# Designing a Minibinder Against a DnaA N-Terminal Domain-Containing Protein

The target, a DnaA N-terminal domain-containing protein from Bacillaceae: MNDIFDKNNIFEFWEKALDEIRKSISKPSFDTWIAPLTAHVEDQTIIITTQNDISKDWVEERYKPLLLEKIKEVGGRDFVIKIVSSETLDEEKNLSFTSRIKGLDQNQALGYFLLACKDANVPEETIKEVYKNMKWYFDMKSREDAEEEGHKWFRSLIKS

The starting 63-residue minibinder: SEEEVLEEILEILERIDGGMSLAQVIDAIMAELYQEAKKNGDFAPYFIAIEILQKIEKADKKQ

Here is the predicted structure of the unmutated complex.
């Protein structure tokens, strides 16, 4: 069996696990709770995604041991799994967006900068120079100092 | 209401194969209620049924 952490092997692995689970539970239960599940790998963990929070709660409460058992049978060893909901992922994106409004990570801040420059037709050489300077300031200033000093300078600029 | 959900549970039970364990019966009932709730856009009956059926399951295990 190929290592499922190879980026192309998770689909075949997951289909085999689903087939083993299909044999173990009723068709209505399989079709409702298990068949809609998808799987991918992140950081040595098998991430199993449910359609919504309700399905996540049910699957985690009633099917997590069966999932672990059948994944072990197919993979030949113990695996770490994490059950997540498509709705929770959307909420995490929304919470991440709210956090981005108040405290973006560096790459997110650079992404917004680049989109704004694109829309404002900023010359390419200016974009490159500011991008480089932003990366430097991420290393050289705390988020709090950069926020305070940058806005102080900007307010003084527009007042004149 | 709780009575309306109980009536629906009983209707589903009449369609279930009698060879299933209590846990399998509960899983099947909740699967059907889940599908109906998704179709209707209303999960209140699903949550009412979960409380009823999980209490029954816990009571059965204590006996």
């Amino acid at each position: 069996m190929n290592d499922i952490f190879d980026k192309n092997n998770i689909f075949e692995f997951w289909e085999k696990a689903l087939d083993e689970i299909r044999k173990s539970i009723s068709k209505p239960s399989f079709d409702t709770w298990i068949a809609p599940l998808t799987a991918h790998v992140e950081d040595q963990t098998i991430i199993i995604t449910t359609q919504n929070d309700i399905s996540k709660d049910w699957v985690e409460e009633r099917y997590k041991p069966l999932l672990l058992e059948k994944i072990k049978e197919v993979g030949g060893r113990d695996f770490v799994i994490k059950i997540v909901s498509s709705e929770t992922l959307d909420e995490e994106k929304n919470l991440s967006f709210t956090s981005r409004i108040k405290g973006l990570d560096q790459n997110q801040a650079l992404g917004y900068f680049l989109l704004a420059c694109k829309d404002a037709n900023v010359p390419e050489e200016t974009i490159k120079e500011v991008y480089k300077n932003m990366k430097w300031y991420f290393d050289m200033k705390s988020r709090e100092d950069a926020e305070e000093e940058g806005h102080k300078w900007f307010r003084s600029l527009i007042k004149s | 209401s709780e009575e309306e959900v109980l009536e629906e549970i009983l209707e589903i039970l009449e369609r279930i194969d009698g060879g299933m364990s209590l846990a399998q019966v509960i899983d099947a009932i909740m699967a059907e209620l889940y599908q109906e709730a998704k179709k209707n856009g209303d999960f209140a009956p699903y949550f009412i049924a979960i409380e009823i059926l999980q209490k029954i399951e816990k009571a059965d295990k204590k006996q």

The binder's second and third helices face a mostly helical site. There the target offers nonpolar and aromatic residues (P28, W33, I54, W58, Y63), polar ones (S26, S29, T32, Q51, N52, S55) and charges (D31, E61, R62). All structures and binding effects here are computed predictions, and experiments might show something different.

## 1. Y34Q, Y46M

Binder Y34 and Y46 rest against target W33 and I54, and Y34 also touches target T32 and hydrogen-bonds to N52. What happens when glutamine and methionine replace them?

Result: Predicted affinity falls sharply, and no reliable bound arrangement emerges. Losing both rings probably leaves the target's nonpolar patch poorly covered.

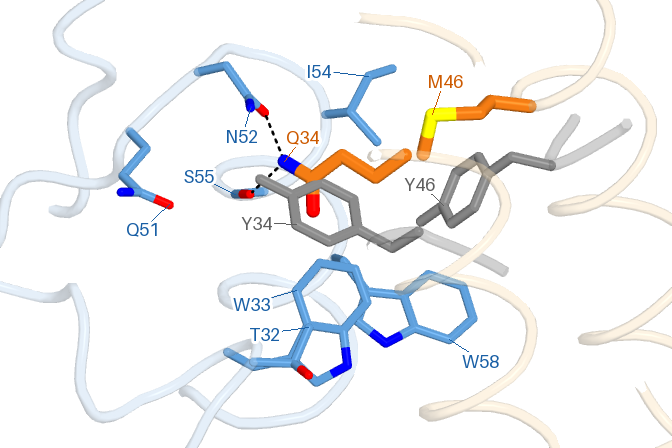
Y34Q and Y46M, with old side chains gray, new ones orange and target residues, including W33 and I54, blue. Throughout, dashed lines are the polar contacts of just the one model drawn; the text goes by what most predictions agree on, which may be fewer bonds.

## 2. Y34R, Y46F, F47Q

All three original binder rings contact target I54. How does a mutant fare with only position 46 still aromatic?

Result: It is expected to reduce affinity greatly, and its placement is uncertain. Arginine and glutamine may be too polar for this surface.

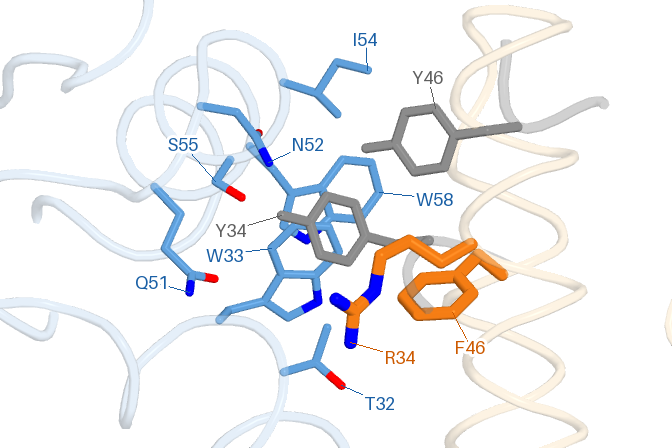
Y34R and Y46F near target T32, W33, I54 and W58.

## 3. F43L, E57R

Binder F43 touches target I54, while binder E57 forms a salt bridge with target R62. What follows from a smaller hydrophobic residue and a reversed charge?

Result: A large loss of affinity is predicted, with no dependable binding geometry. Repulsion from target R62 is plausible, though lost packing could also contribute.

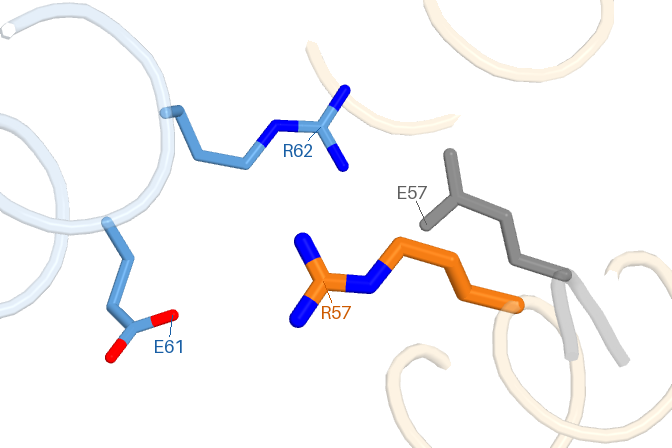
E57R beside target E61 and R62.

## 4. Y34S, Q54V, E57L

Binder Y34 covers target W33, Q54 hydrogen-bonds to target E61, and E57 pairs with target R62. What if the first shrinks and the others turn nonpolar?

Result: Modelled binding is much weaker, and the complex is poorly defined. Serine probably leaves a gap, while valine and leucine cannot keep the polar links.

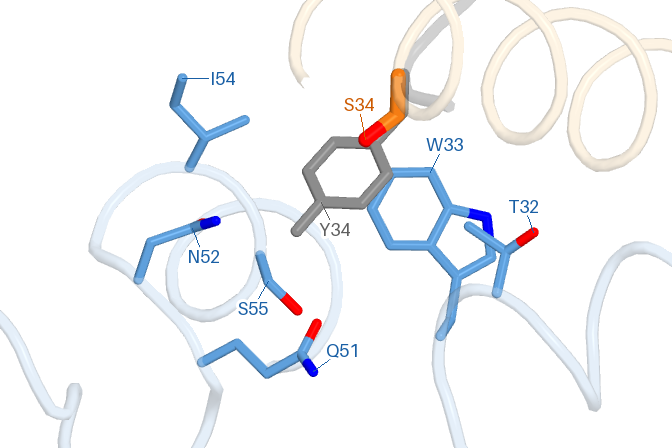
Y34S, overlaid on the earlier pose, near target W33, N52 and I54.

## 5. Q54I, E57Y

Binder Q54 and E57 engage target E61 and R62, respectively. How do isoleucine and tyrosine compare?

Result: The pair is expected to reduce affinity, and the binder cannot be placed reliably. These uncharged, more hydrophobic side chains may suit the charged patch less well.

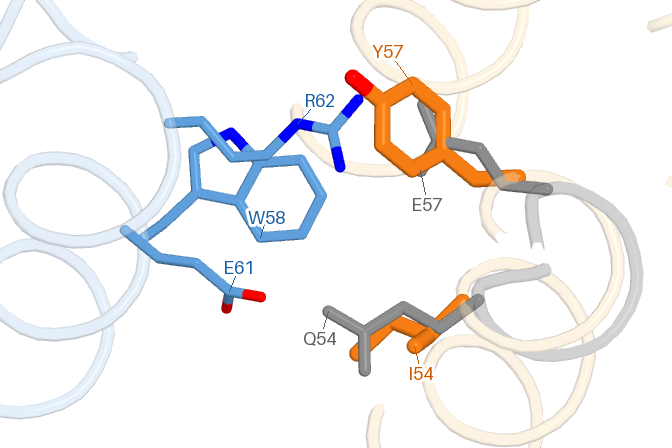
Q54I and E57Y, overlaid on the earlier pose, near target W58, E61 and R62.

## 6. M30F, Y34N, E57D

Binder M30 lies against target W58, Y34 against target W33, and E57 reaches target R62. What comes of adding one ring, removing another and shortening the acid?

Result: Computed affinity drops steeply. Without a trustworthy structure, crowding, lost packing and shorter reach all remain possible causes.

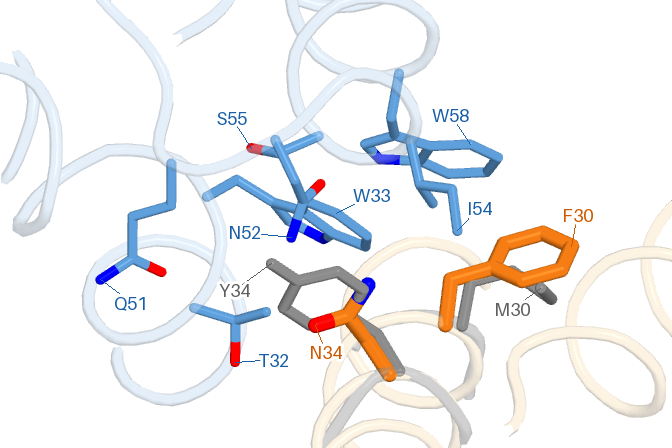
M30F and Y34N, overlaid on the earlier pose, near target W33, I54 and W58.

## 7. M30W, Q54S

Binder M30 meets target W58, and binder Q54 bonds to target E61. What does enlarging the first and shortening the second do?

Result: This is expected to reduce affinity markedly, leaving the docking uncertain. Tryptophan may be too bulky, or serine too short.

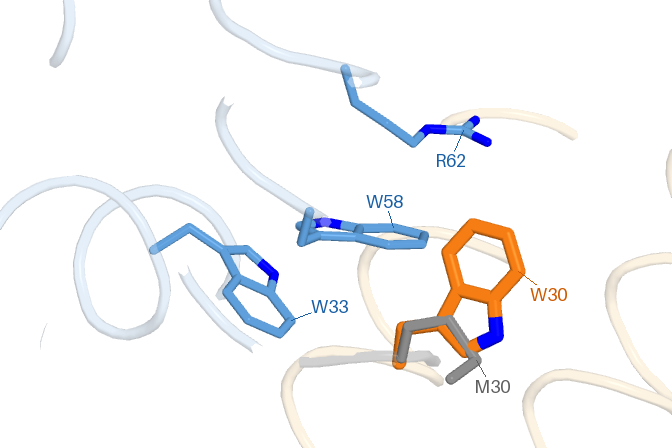
M30W near target W33, W58 and R62.

## 8. Y34M, F43L

Binder Y34 and F43 both lean on target I54. What happens if they stay hydrophobic but lose their rings?

Result: Far weaker binding is predicted, with no clear orientation. Hydrophobicity alone seems insufficient at one or both positions.

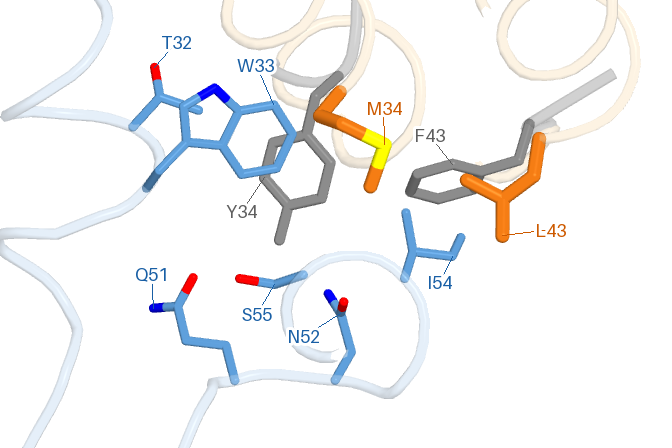
Y34M and F43L, overlaid on the earlier pose, near target W33, N52 and I54.

## 9. D27T, Y34E

Binder D27 forms a salt bridge with target R62 and hydrogen-bonds to Y63, while binder Y34 covers target W33 and I54. What if the negative charge moves from position 27 to 34?

Result: Expected affinity is much lower, and the fit is unresolved. Burying glutamate against nonpolar residues is probably costly, as removing the aspartate may be.

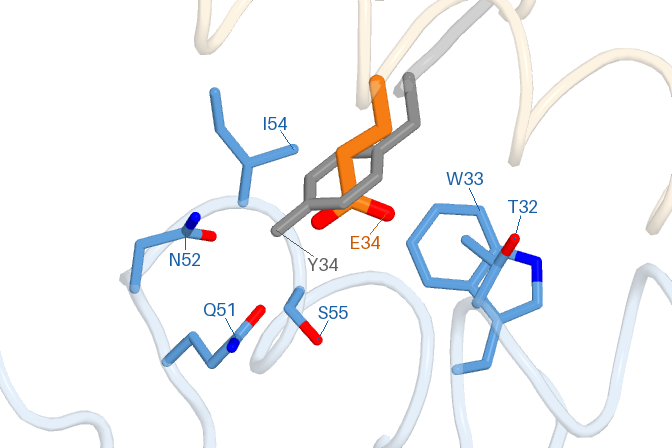
Y34E, overlaid on the earlier pose, near target T32, W33 and I54.

## 10. D27L, M30K, F47I

Binder D27 engages target R62 and Y63, M30 touches target W58, and F47 touches target I54. How do leucine, lysine and isoleucine fare there?

Result: Together they are expected to reduce affinity severely, yielding no credible complex. Removing an acid and adding a base near target R62 may be unfavorable. The starting design is still the running best.

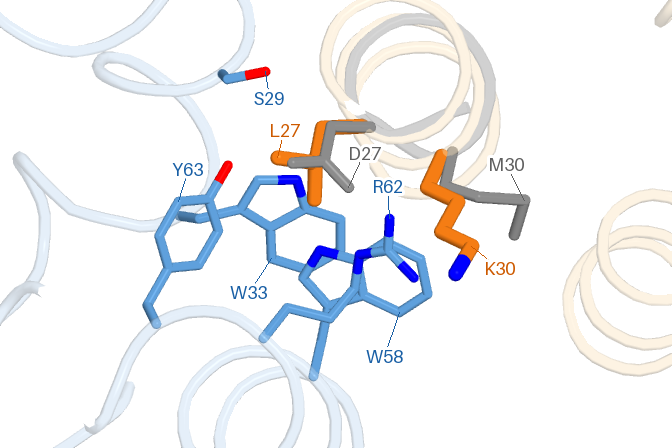
D27L and M30K, overlaid on the earlier pose, near target W58, R62 and Y63.

## 11. A44S, I50L, Q54R

Binder A44 has no consistent target contact, I50 sits against target W58, and Q54 hydrogen-bonds to target E61. What do serine, leucine and arginine bring?

Result: The mutant is expected to enhance affinity greatly and becomes the running best, carrying all three substitutions forward. Binder R54 forms a salt bridge with target E61, while binder L50 still meets target W58 and binder S44 has no steady partner. Binder D27 trades its bridge to target R62 for hydrogen bonds to target S29 and W58 and packing against Y63. The new charge pair is a likely contributor, though it is not tested alone.

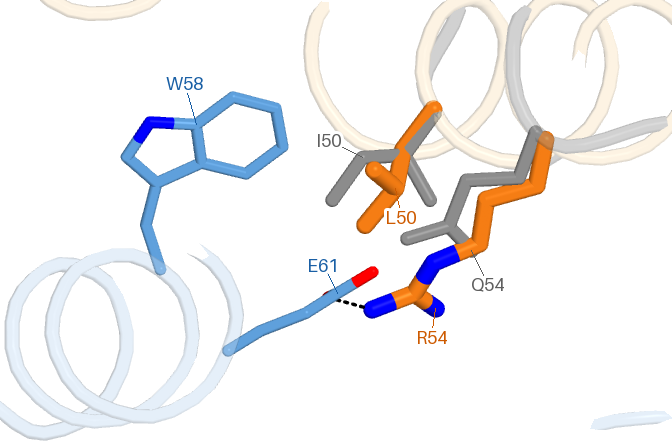
Q54R and I50L near target W58 and E61, with the old binder overlaid on the new pose.

## 12. D17P, E51P

Neither binder D17, in a loop, nor binder E51, in the third helix, steadily touches the target. What does proline do at both?

Result: Predicted affinity declines, so the running best stands. Binder D27 regains its bridge to target R62 but loses its hydrogen bonds to S29 and W58. Neither proline makes a lasting contact, but the one at 51 may distort its helix, since proline lacks a backbone hydrogen-bond donor.

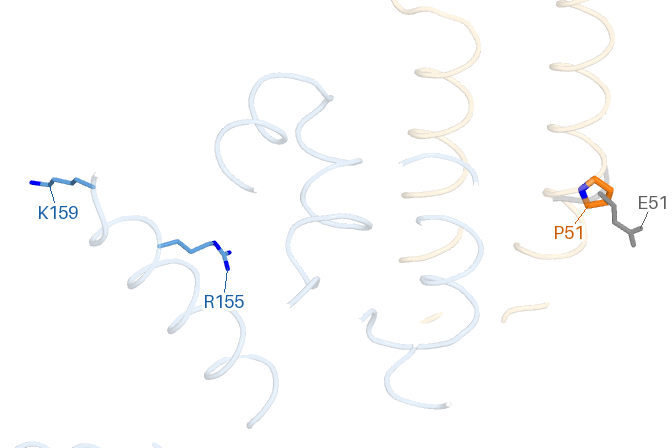
E51P with target R155 and K159.

## 13. D17P, R54K

Binder D17 has no regular target partner, whereas binder R54 pairs with target E61. What follows from a loop proline plus a different positive residue?

Result: This combination is expected to reduce affinity and is dropped. Binder K54 keeps the salt bridge, so the contacts do not explain the loss. Arginine's broader charged group may fit better, but the proline's share is unknown.

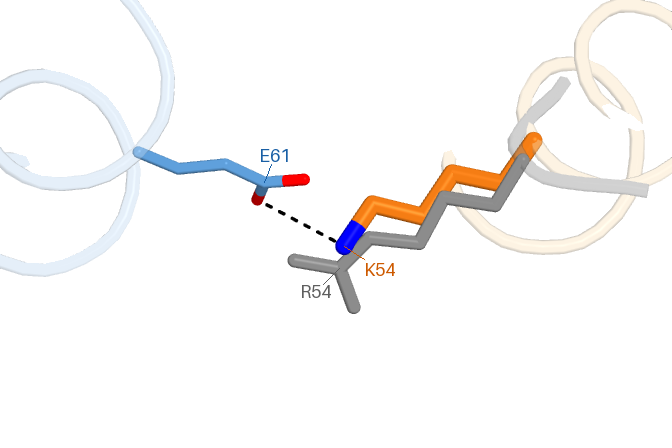
R54K beside target E61.

## 14. I26V, A28I

Binder I26 only grazes target W58 and R62, and binder A28 makes no stable contact. What if the first shrinks and the second grows?

Result: The substitutions are expected to enhance affinity, and both join the running best. Binder I28 now reaches target S26, while binder V26 remains peripheral. The added packing may outweigh a new close approach between two positive residues, binder R54 and target R62.

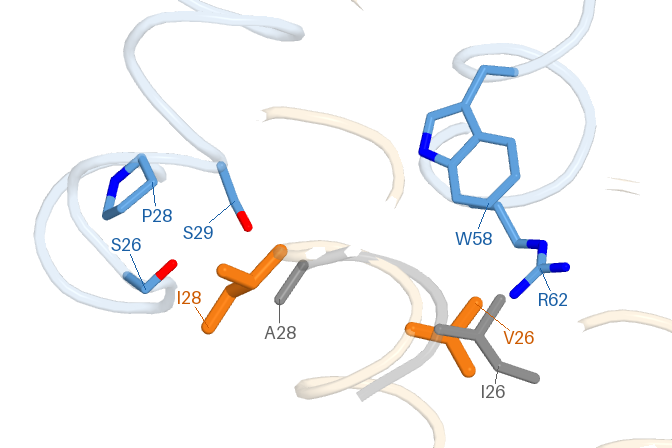
A28I and I26V near target S26, P28, W58 and R62.

## 15. M30E, Q35N, Y46F

Binder M30 contacts target W58, Q35 touches and hydrogen-bonds to target T32, and Y46 rests on target W33 and I54. How do an acid, a shorter amide and a ring without its hydroxyl compare?

Result: Modelled affinity falls substantially, and the mutant is set aside. Binder E30 still touches target W58 and gains a salt bridge to R62, while binder F46 adds contact with target W58. However, binder N35 keeps only its hydrogen bond. Binder D27 loses its hold on target W58 and its bond to Y63, bonding to target S26 instead, and binder A31 meets target P28. The new acid may displace nearby D27, costing more than its salt bridge supplies.

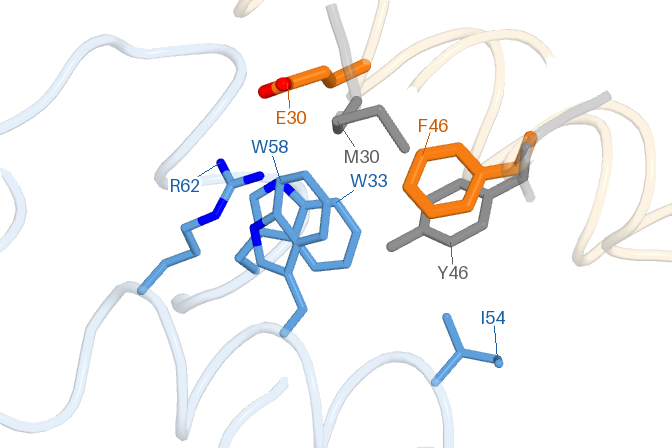
Y46F and M30E near target W33, I54, W58 and R62.

## 16. D17P, K38M

Binder D17 lacks a steady target contact, and binder K38 hydrogen-bonds to target Q51. What happens with proline and methionine in their places?

Result: Predicted affinity rises, and both substitutions are kept. Binder M38 merely brushes target Q51 and N52, but binder Y34 gains a hydrogen bond to target Q51, perhaps freed by the lysine's removal. Binder P17 has no consistent contact and also appears in two losing mutants, so its own effect is unclear.

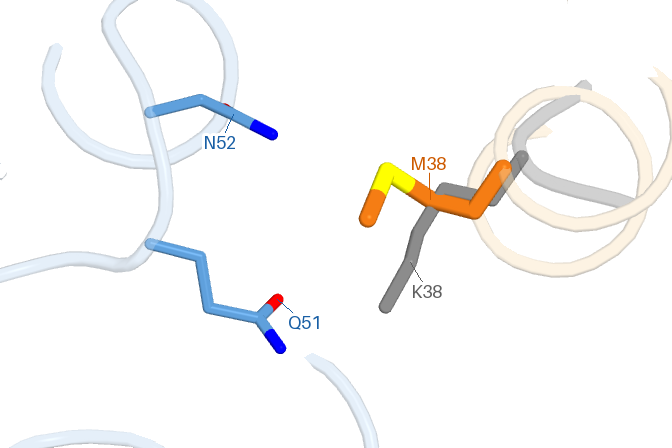
K38M beside target Q51 and N52.

## What this target wants from a binder

The overall best design: SEEEVLEEILEILERIPGGMSLAQVVDIIMAELYQEAMKNGDFSPYFIALEILRKIEKADKKQ

It carries D17P, I26V, A28I, K38M, A44S, I50L and Q54R. Its interface is confidently modelled, and it is expected to bind far more tightly than the start.

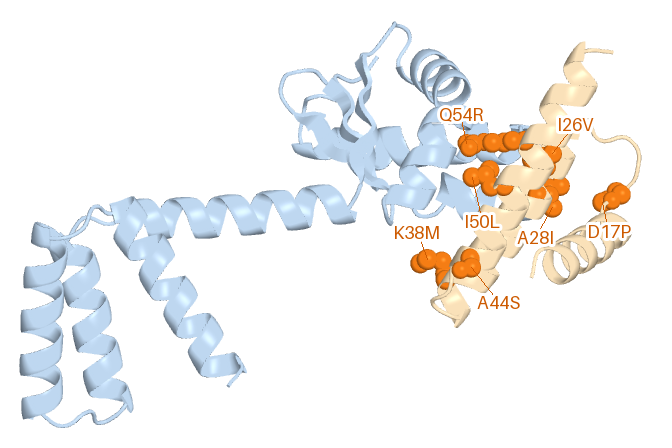
The final complex, with the target pale blue, the binder pale orange and substituted side chains as orange spheres.

The predictions favor aromatic residues at binder positions 34, 43, 46 and 47, gathered around target I54 and, for 34 and 46, W33. Tyrosine suits position 34, where it also hydrogen-bonds to target Q51 and N52. Medium-sized nonpolar residues at binder 30 and 50 cover target W58. Binder A31 and Q35 fit against target T32, and binder I28 extends the packing to target S26 and P28.

Around this core, the predictions favor aspartate at binder 27, hydrogen-bonded to target S29, W33, W58 and Y63. They also favor complementary charges, with binder R54 facing target E61 and binder E57 facing target R62.

They disfavor stripping the aromatic rings, putting charge or bulk at binder 30, replacing the acids at 27 and 57, and placing proline within the third helix. Since every mutant combines substitutions, each preference for a single position remains an inference.